# Tuning a Nanobody Interface on a DUF3990 Protein

The target was a DUF3990 domain-containing protein from Prevotellaceae: MRKVYHGGTCIVDMPLCHVGRNNLDFGKGFYVTDIREQAIGWATRIVNLGLPQWLNVYELDMEFIQNKAKGIVFKSYDQKWLDFIVDSRNGNKPWLGYDYVEGGVADDRVITTIEDYINGDISMEFALKRLSEHQPNNQICILSQSLIDKCLQYIKSEPLNEFARKEVEHA

The starting binder was a nanobody of 116 residues: QLQLVESGGGLVQAGGSLRLSCTASGSIAEAGWFRQGPGKEREFVAYIRWSDGTTYYADSVKGRFTISRDNAKNTLYLQMNSLKSEDTAVYYCAARRDIFYSDIVWGKGTRVTVSS

Folding the sequences together gives this model.
């Protein structure tokens, strides 16, 4: 079992990949991270400062995933990752047919390098050198509702601000 | 730590325009403007995501206010047009260097007074 987190403005005790985030990198699904601080950062974005902010906590059955699910795992911003991201951003659906994708999304630190590469302004070799300067964030996009139902167990939601705490008090 | 300095506040007549600036000591991943009127809680005004320029506005300012950025100067702007007396407030900028790795930092505010 692996503890994973989702940051947002709602308690998410029954996650649905159908209504999940659509991301240019890994597709439409339910996004979680094993890095608690990243989920908190997402929930506490400036756009959310007037809203309830929640950290949703789950356990993910990694034995089931490793033995029963079809997935892609990227451990760094390497050539395989870059090829996948470019393919997805060009409108192809490289995640199609997979139950999940895990790895770094193109965040604010690396997005310019990726755009420069796609536009032909820099070589792949130069793009990979610039990308290697950064340790990836980590996101797990769960693309299959069957996988959510079988292996993602809701544990709790932690309020991150006064609006979320007040929401609990009125429930 | 990121430091933010607002400027551009002042006295302006209703129907007038004013441009606020917020200069950051470093790079920004996301930023926004908030305001606090007399006897009121601080409220959201406008938001910008730095990487792609995505913006959001409070309903009360849509069509009148525009948030923008200048990457070269690490500067956030709020263009305020068609000002109303209810826009009278202290305006604060907020920004973060990195959504995943940094805390949100607030400026000290700049006062805007709209007279009739």

The site centred on a target helix carrying Q38, W42, I46 and V47, with L49 alongside and a charged loop, D107 to R109, nearby. The nanobody met it with its three binding loops (CDR1 to CDR3) and part of its framework. Residues are numbered sequentially, not by an antibody scheme.

All structures and outcomes described here were predicted by computer, and none was measured. Each mutant was built from, and compared with, the best design so far, called the incumbent.

## CDR1 and CDR3

The first mutant was A29Y/A31M, in CDR1. Binder A29 rested against target D108, while A31 only grazed target I46. Modelled against the target, this mutant showed a loss in affinity. It could not be placed reliably on the site. Two bulky side chains may have needed more room than the alanines left, but their effects could not be separated.

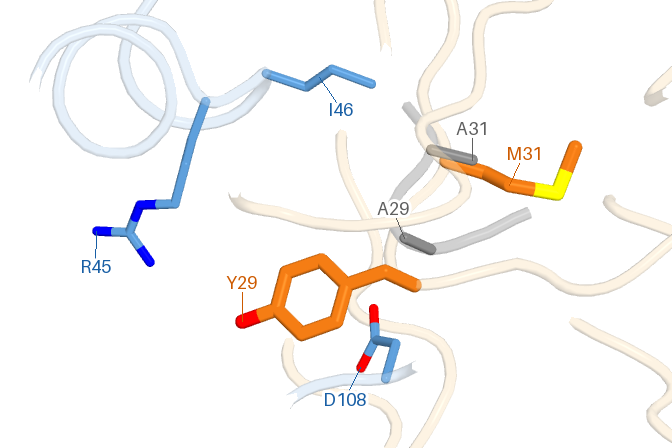
A29Y/A31M near target R45, I46 and D108, with old side chains in gray, new ones in orange and target residues in blue. Only one of the repeated predictions is pictured each time, with dashes for its possible hydrogen bonds; the text follows the consensus of the predictions, so the two can differ.

D103K reversed the charge of a CDR3 residue that had no lasting contact with the target. This replacement was expected to raise affinity, and the mutant became the incumbent. K103 found no stable partner either, and binder R96 lost its hydrogen bond to the backbone of target T44. The contacts did not explain the gain, although a longer-range electrostatic effect was possible.

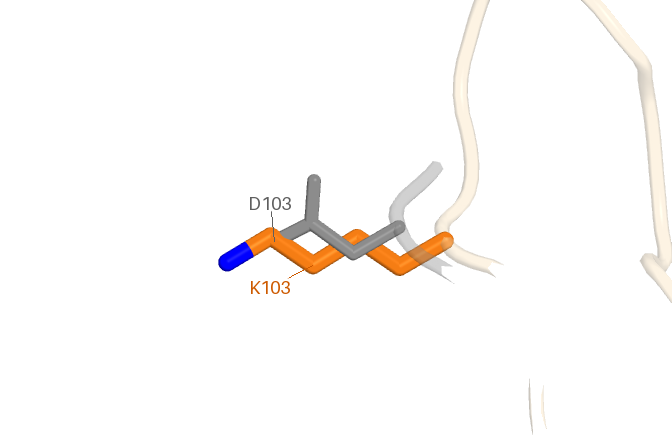
D103K, with no target residue near enough to be drawn.

E30D/Y101F combined two conservative replacements. Binder E30 lay against target R45 and I46 and hydrogen-bonded to the I46 backbone, while binder Y101 hydrogen-bonded to target Q38 and touched R109. In silico, the pair lowered affinity and was discarded. No dependable binding geometry emerged. Aspartate is one methylene shorter than glutamate and may have fallen short of the backbone, though this mutant alone could not assign blame.

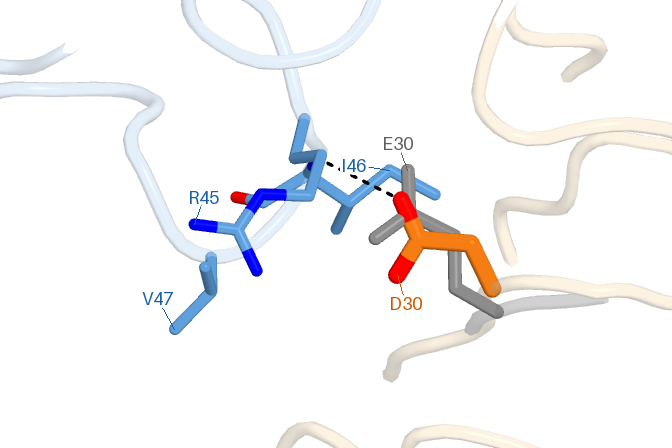
E30D beside target R45, I46 and V47.

D98N/F100L altered the middle of CDR3. Binder D98 only brushed target D108, whereas F100 nestled among target Q38, W42, D107 and N137. Predicted affinity diminished relative to the incumbent, which was kept. The mutant's position on the target was uncertain. Losing a well-surrounded aromatic ring seemed the likelier cause, but the asparagine could also have contributed.

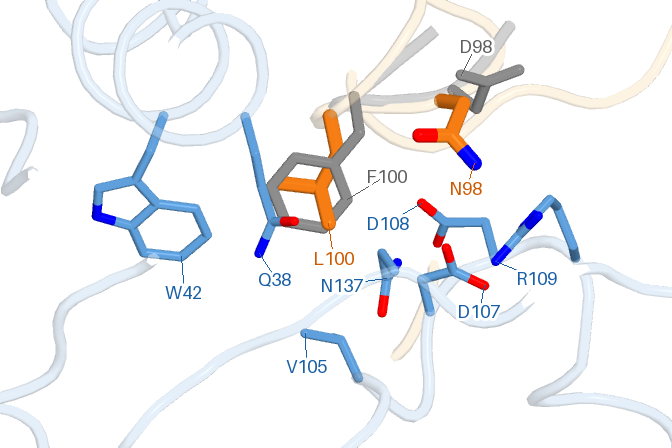
D98N/F100L among target Q38, W42, D107, D108 and N137.

## The aromatic contacts along the helix

Y47F removed a hydroxyl group at the edge of CDR2, where binder Y47 leaned on target I46 and V47. The computed result was a loss in affinity, so tyrosine stayed. No trustworthy structure of the complex was obtained. Phenylalanine would ordinarily suit such nonpolar neighbours, and the old contacts offered no explanation.

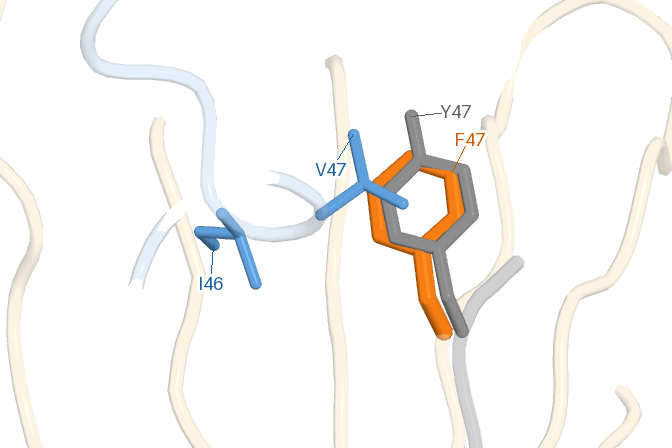
Y47F next to target I46 and V47.

Y101F, now made alone, removed the hydroxyl from the CDR3 tyrosine that bonded to target Q38 and touched R109. It was expected to raise affinity and was carried forward. F101 packed against target Q38 and N137. Binder R96 and F100 gained contacts with target I46 and V105, respectively, and binder R49 no longer sat near the like charge of target R45. Better packing apparently outweighed the lost hydrogen bond. Because E30D/Y101F had been built on the same incumbent, the comparison identified E30D as the harmful half of that pair.

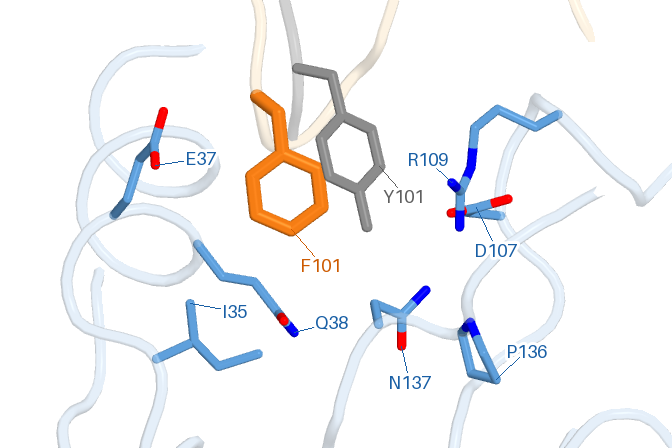
Y101F with target I35, Q38, R109 and N137.

Y47D put a short, charged side chain in place of the binder ring covering target I46 and V47. In silico, it lowered affinity sharply and was rejected. The binder had no well-defined placement. The replacement probably removed hydrophobic packing while pressing a carboxylate against side chains that could not compensate for its loss of water.

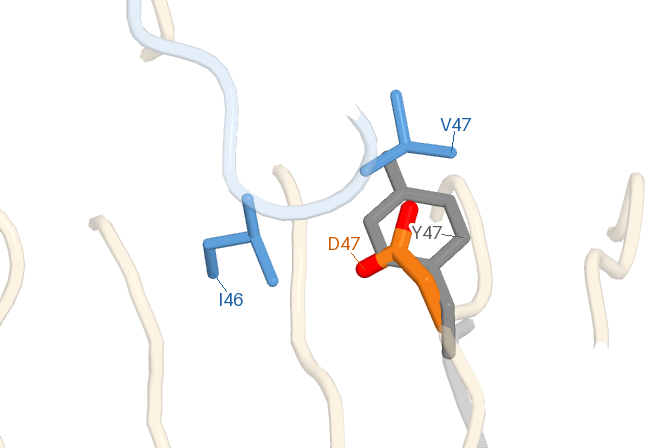
Y47D facing target I46 and V47.

F100I changed a binder residue that by then touched target Q38, W42, V105, D107 and N137. Predicted affinity fell far below that of the incumbent, and F100 was retained. No convincing complex was modelled. Together with the earlier leucine mutant, this suggested that hydrophobicity alone was insufficient: the surface around target W42 seemed to require the reach and flat face of a ring.

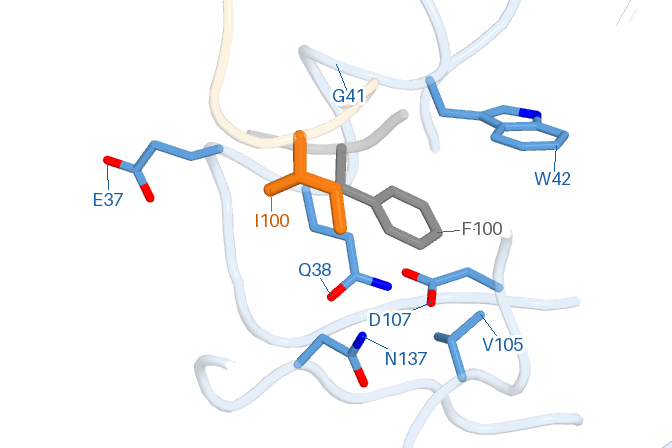
F100I surrounded by target Q38, G41, W42, V105, D107 and N137.

## Around the target's charged loop

E30Y/S51N spanned CDR1 and CDR2. Binder E30 still contacted target R45 and I46 and bonded to the I46 backbone, while S51 lay at the fringe of target D108 and I111. Modelled against the target, the mutant suffered a large loss in affinity and was dropped. Its binding geometry was unresolved. Both a shorter and a bulkier residue at position 30 had now accompanied losses, suggesting a specific fit for glutamate, although S51N could not be excluded as a cause.

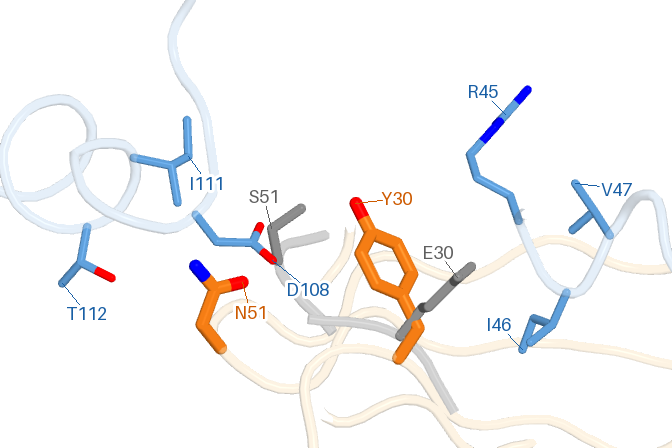
E30Y/S51N near target R45, I46, D108 and I111.

D98R reversed a charge in CDR3. In the incumbent, binder D98 packed against target R109 and formed a salt bridge with it, but also lay near the negative charge of target D107. The replacement was expected to raise affinity and was adopted. R98 formed a salt bridge with target D108 while still touching R109. Binder F101 gained contact with target I35, but F100 and F101 left target N137, R96 left target I46, and R49 again approached target R45. A loop bearing two aspartates and one arginine may, on balance, have preferred a positive partner.

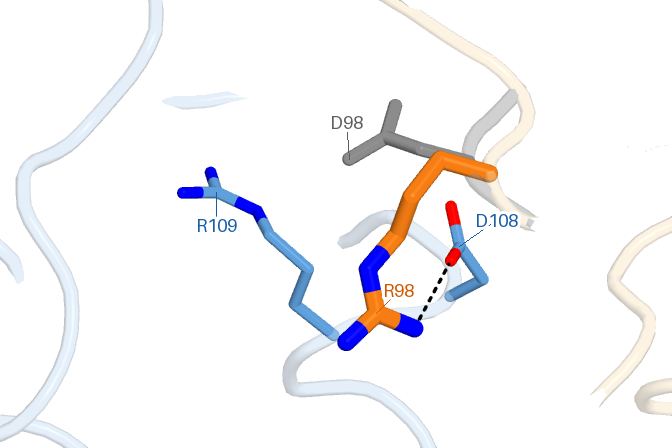
D98R beside target D108 and R109.

## The hydrophobic ridge and the base of CDR3

Y47F/I104S changed two binder residues on the target's nonpolar ridge. Y47 covered target I46 and V47, and I104 covered target I46 and L49. In silico, the pair raised affinity, and both replacements entered the incumbent. F47 kept the tyrosine's contacts, whereas S104 scarcely reached target T44 and I46. Binder R96 gained hydrogen bonds to the side chain and backbone of target T44, and binder R49 drew away from target R45. Since Y47F alone had fared worse earlier, the small serine may have helped by letting R96 settle. The background had changed in the meantime, however, so neither replacement could take the credit.

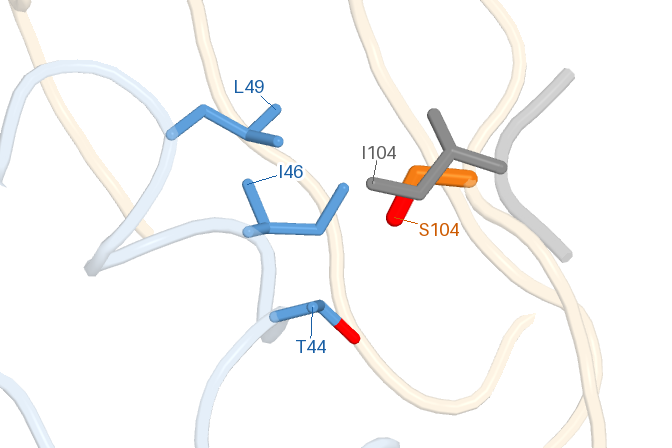
I104S near target T44, I46 and L49.

R96A/S104I shortened the arginine and restored the isoleucine. Binder R96 had hydrogen-bonded to the backbones of target G41 and T44 and to the T44 side chain, while S104 made only glancing contact with target T44 and I46. Predicted affinity improved, and this mutant replaced the incumbent. A96 hardly met the target, but I104 packed against target I46, L49 and R165. Binder E30 exchanged its contacts with target I46 for a salt bridge to R45, and binder R97 gained one to target E167. Binder F100 lost touch with target D107, and R49 returned to the vicinity of target R45.

Positions 96 and 104 may have competed for space, so that one large side chain fitted better than two. Whatever the cause, an arginine rich in hydrogen bonds had proved dispensable in the model.

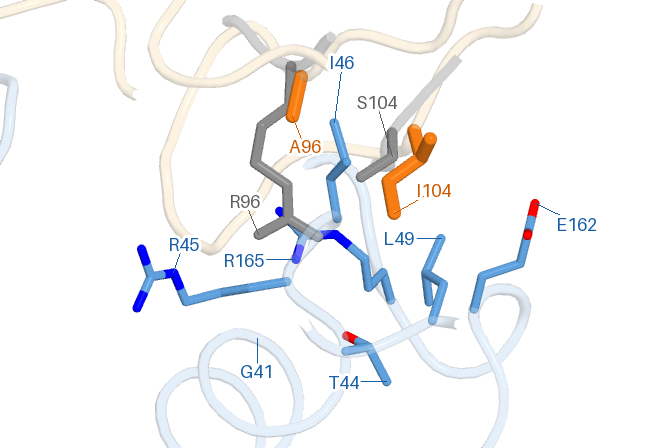
R96A/S104I with target G41, T44, I46, L49 and R165.

## CDR3 and the target's C-terminal segment

F101N/S102N placed two amides where CDR3 now ran alongside the end of the target chain. Binder F101 touched target I35, E37, Q38, V168 and A171 and shared a backbone hydrogen bond with V168. The backbone of binder S102 bonded to target R165 and to the K166 backbone. The computed outcome was a large loss in affinity, and the incumbent stood. The mutant could not be positioned with confidence. Asparagine probably could not replace the ring's broad packing, although the change at 102 might also have disturbed the backbone pairing.

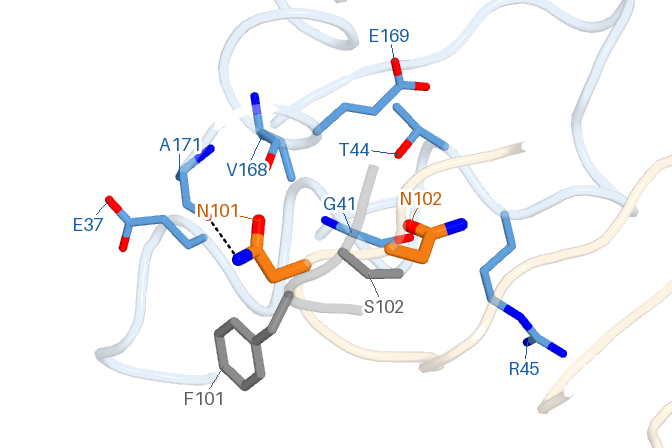
F101N/S102N near target E37, G41, V168 and A171.

R97K kept the positive charge of the binder residue that formed a salt bridge with target E167. It was expected to leave affinity essentially intact and was not adopted. K97 merely skimmed target D108. Also lost were a salt bridge from binder R98 to target D107 and the backbone bond from binder S102 to target K166. These polar links may have been worth little overall, as often happens where water competes for them.

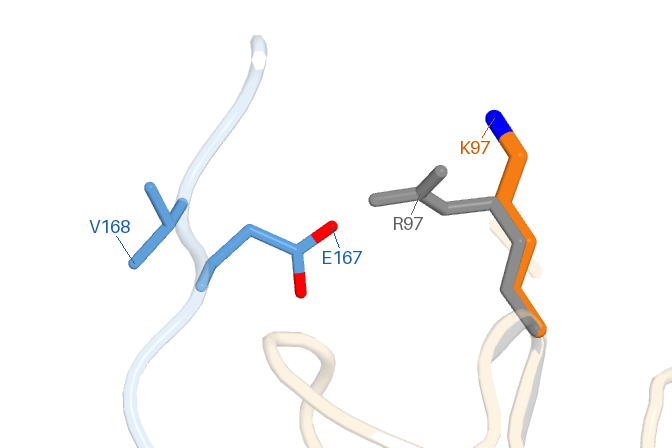
R97K beside target E167 and V168.

S102W introduced a large indole at the binder serine whose backbone bonded to target R165 and K166. In silico, it lowered affinity greatly, so serine remained. The binder shifted on the target, with W102 lying against target G41, W42 and R45 and retaining the bond to R165. Binder R98 and I99 made new contacts with the target's charged loop, but A29 left target D108, and the salt bridges from R97 to target E167 and from R98 to target D107 disappeared. Tryptophan apparently found room only by displacing a better arrangement.

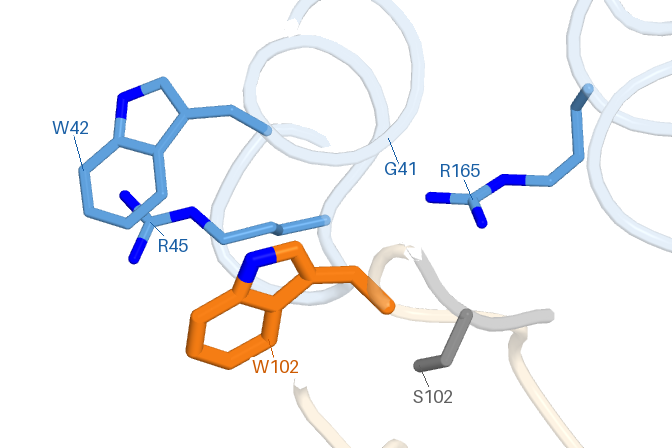
S102W with target G41, W42, R45 and R165, the old binder overlaid on the new pose.

## The whole interface

The best design, Y47F/R96A/D98R/Y101F/D103K, was predicted to bind far better than the starting nanobody: QLQLVESGGGLVQAGGSLRLSCTASGSIAEAGWFRQGPGKEREFVAFIRWSDGTTYYADSVKGRFTISRDNAKNTLYLQMNSLKSEDTAVYYCAAARRIFFSKIVWGKGTRVTVSS

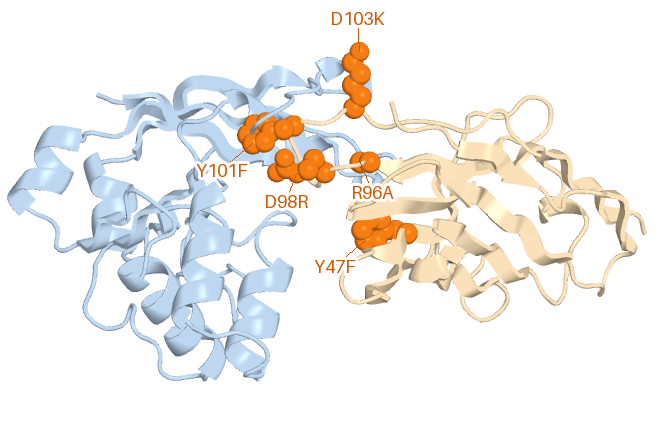
The final complex, with the target in pale blue, the binder in pale orange and side chains that differ from the start as orange spheres.

The predictions favored an interface carried by CDR3, with phenylalanine at binder position 100 against target W42 and another at 101 between target Q38 and V168. They favored arginine at 98 facing target D107 and D108, and a small serine at 102 whose backbone could pair with the target's C-terminal segment. Lysine was preferred to aspartate at 103, while either arginine or lysine served at 97.

On the target's I46, V47 and L49 ridge, the preferred cover was an aromatic ring at binder position 47 and isoleucine at 104 paired with alanine at 96, supported by the unvaried framework residues F34, F44 and W106. Glutamate remained the choice at binder position 30, beside target R45. The predictions argued against aspartate on the ridge, nonaromatic residues at binder positions 100 and 101, a bulky residue at 102, and enlarging 29 and 31 together.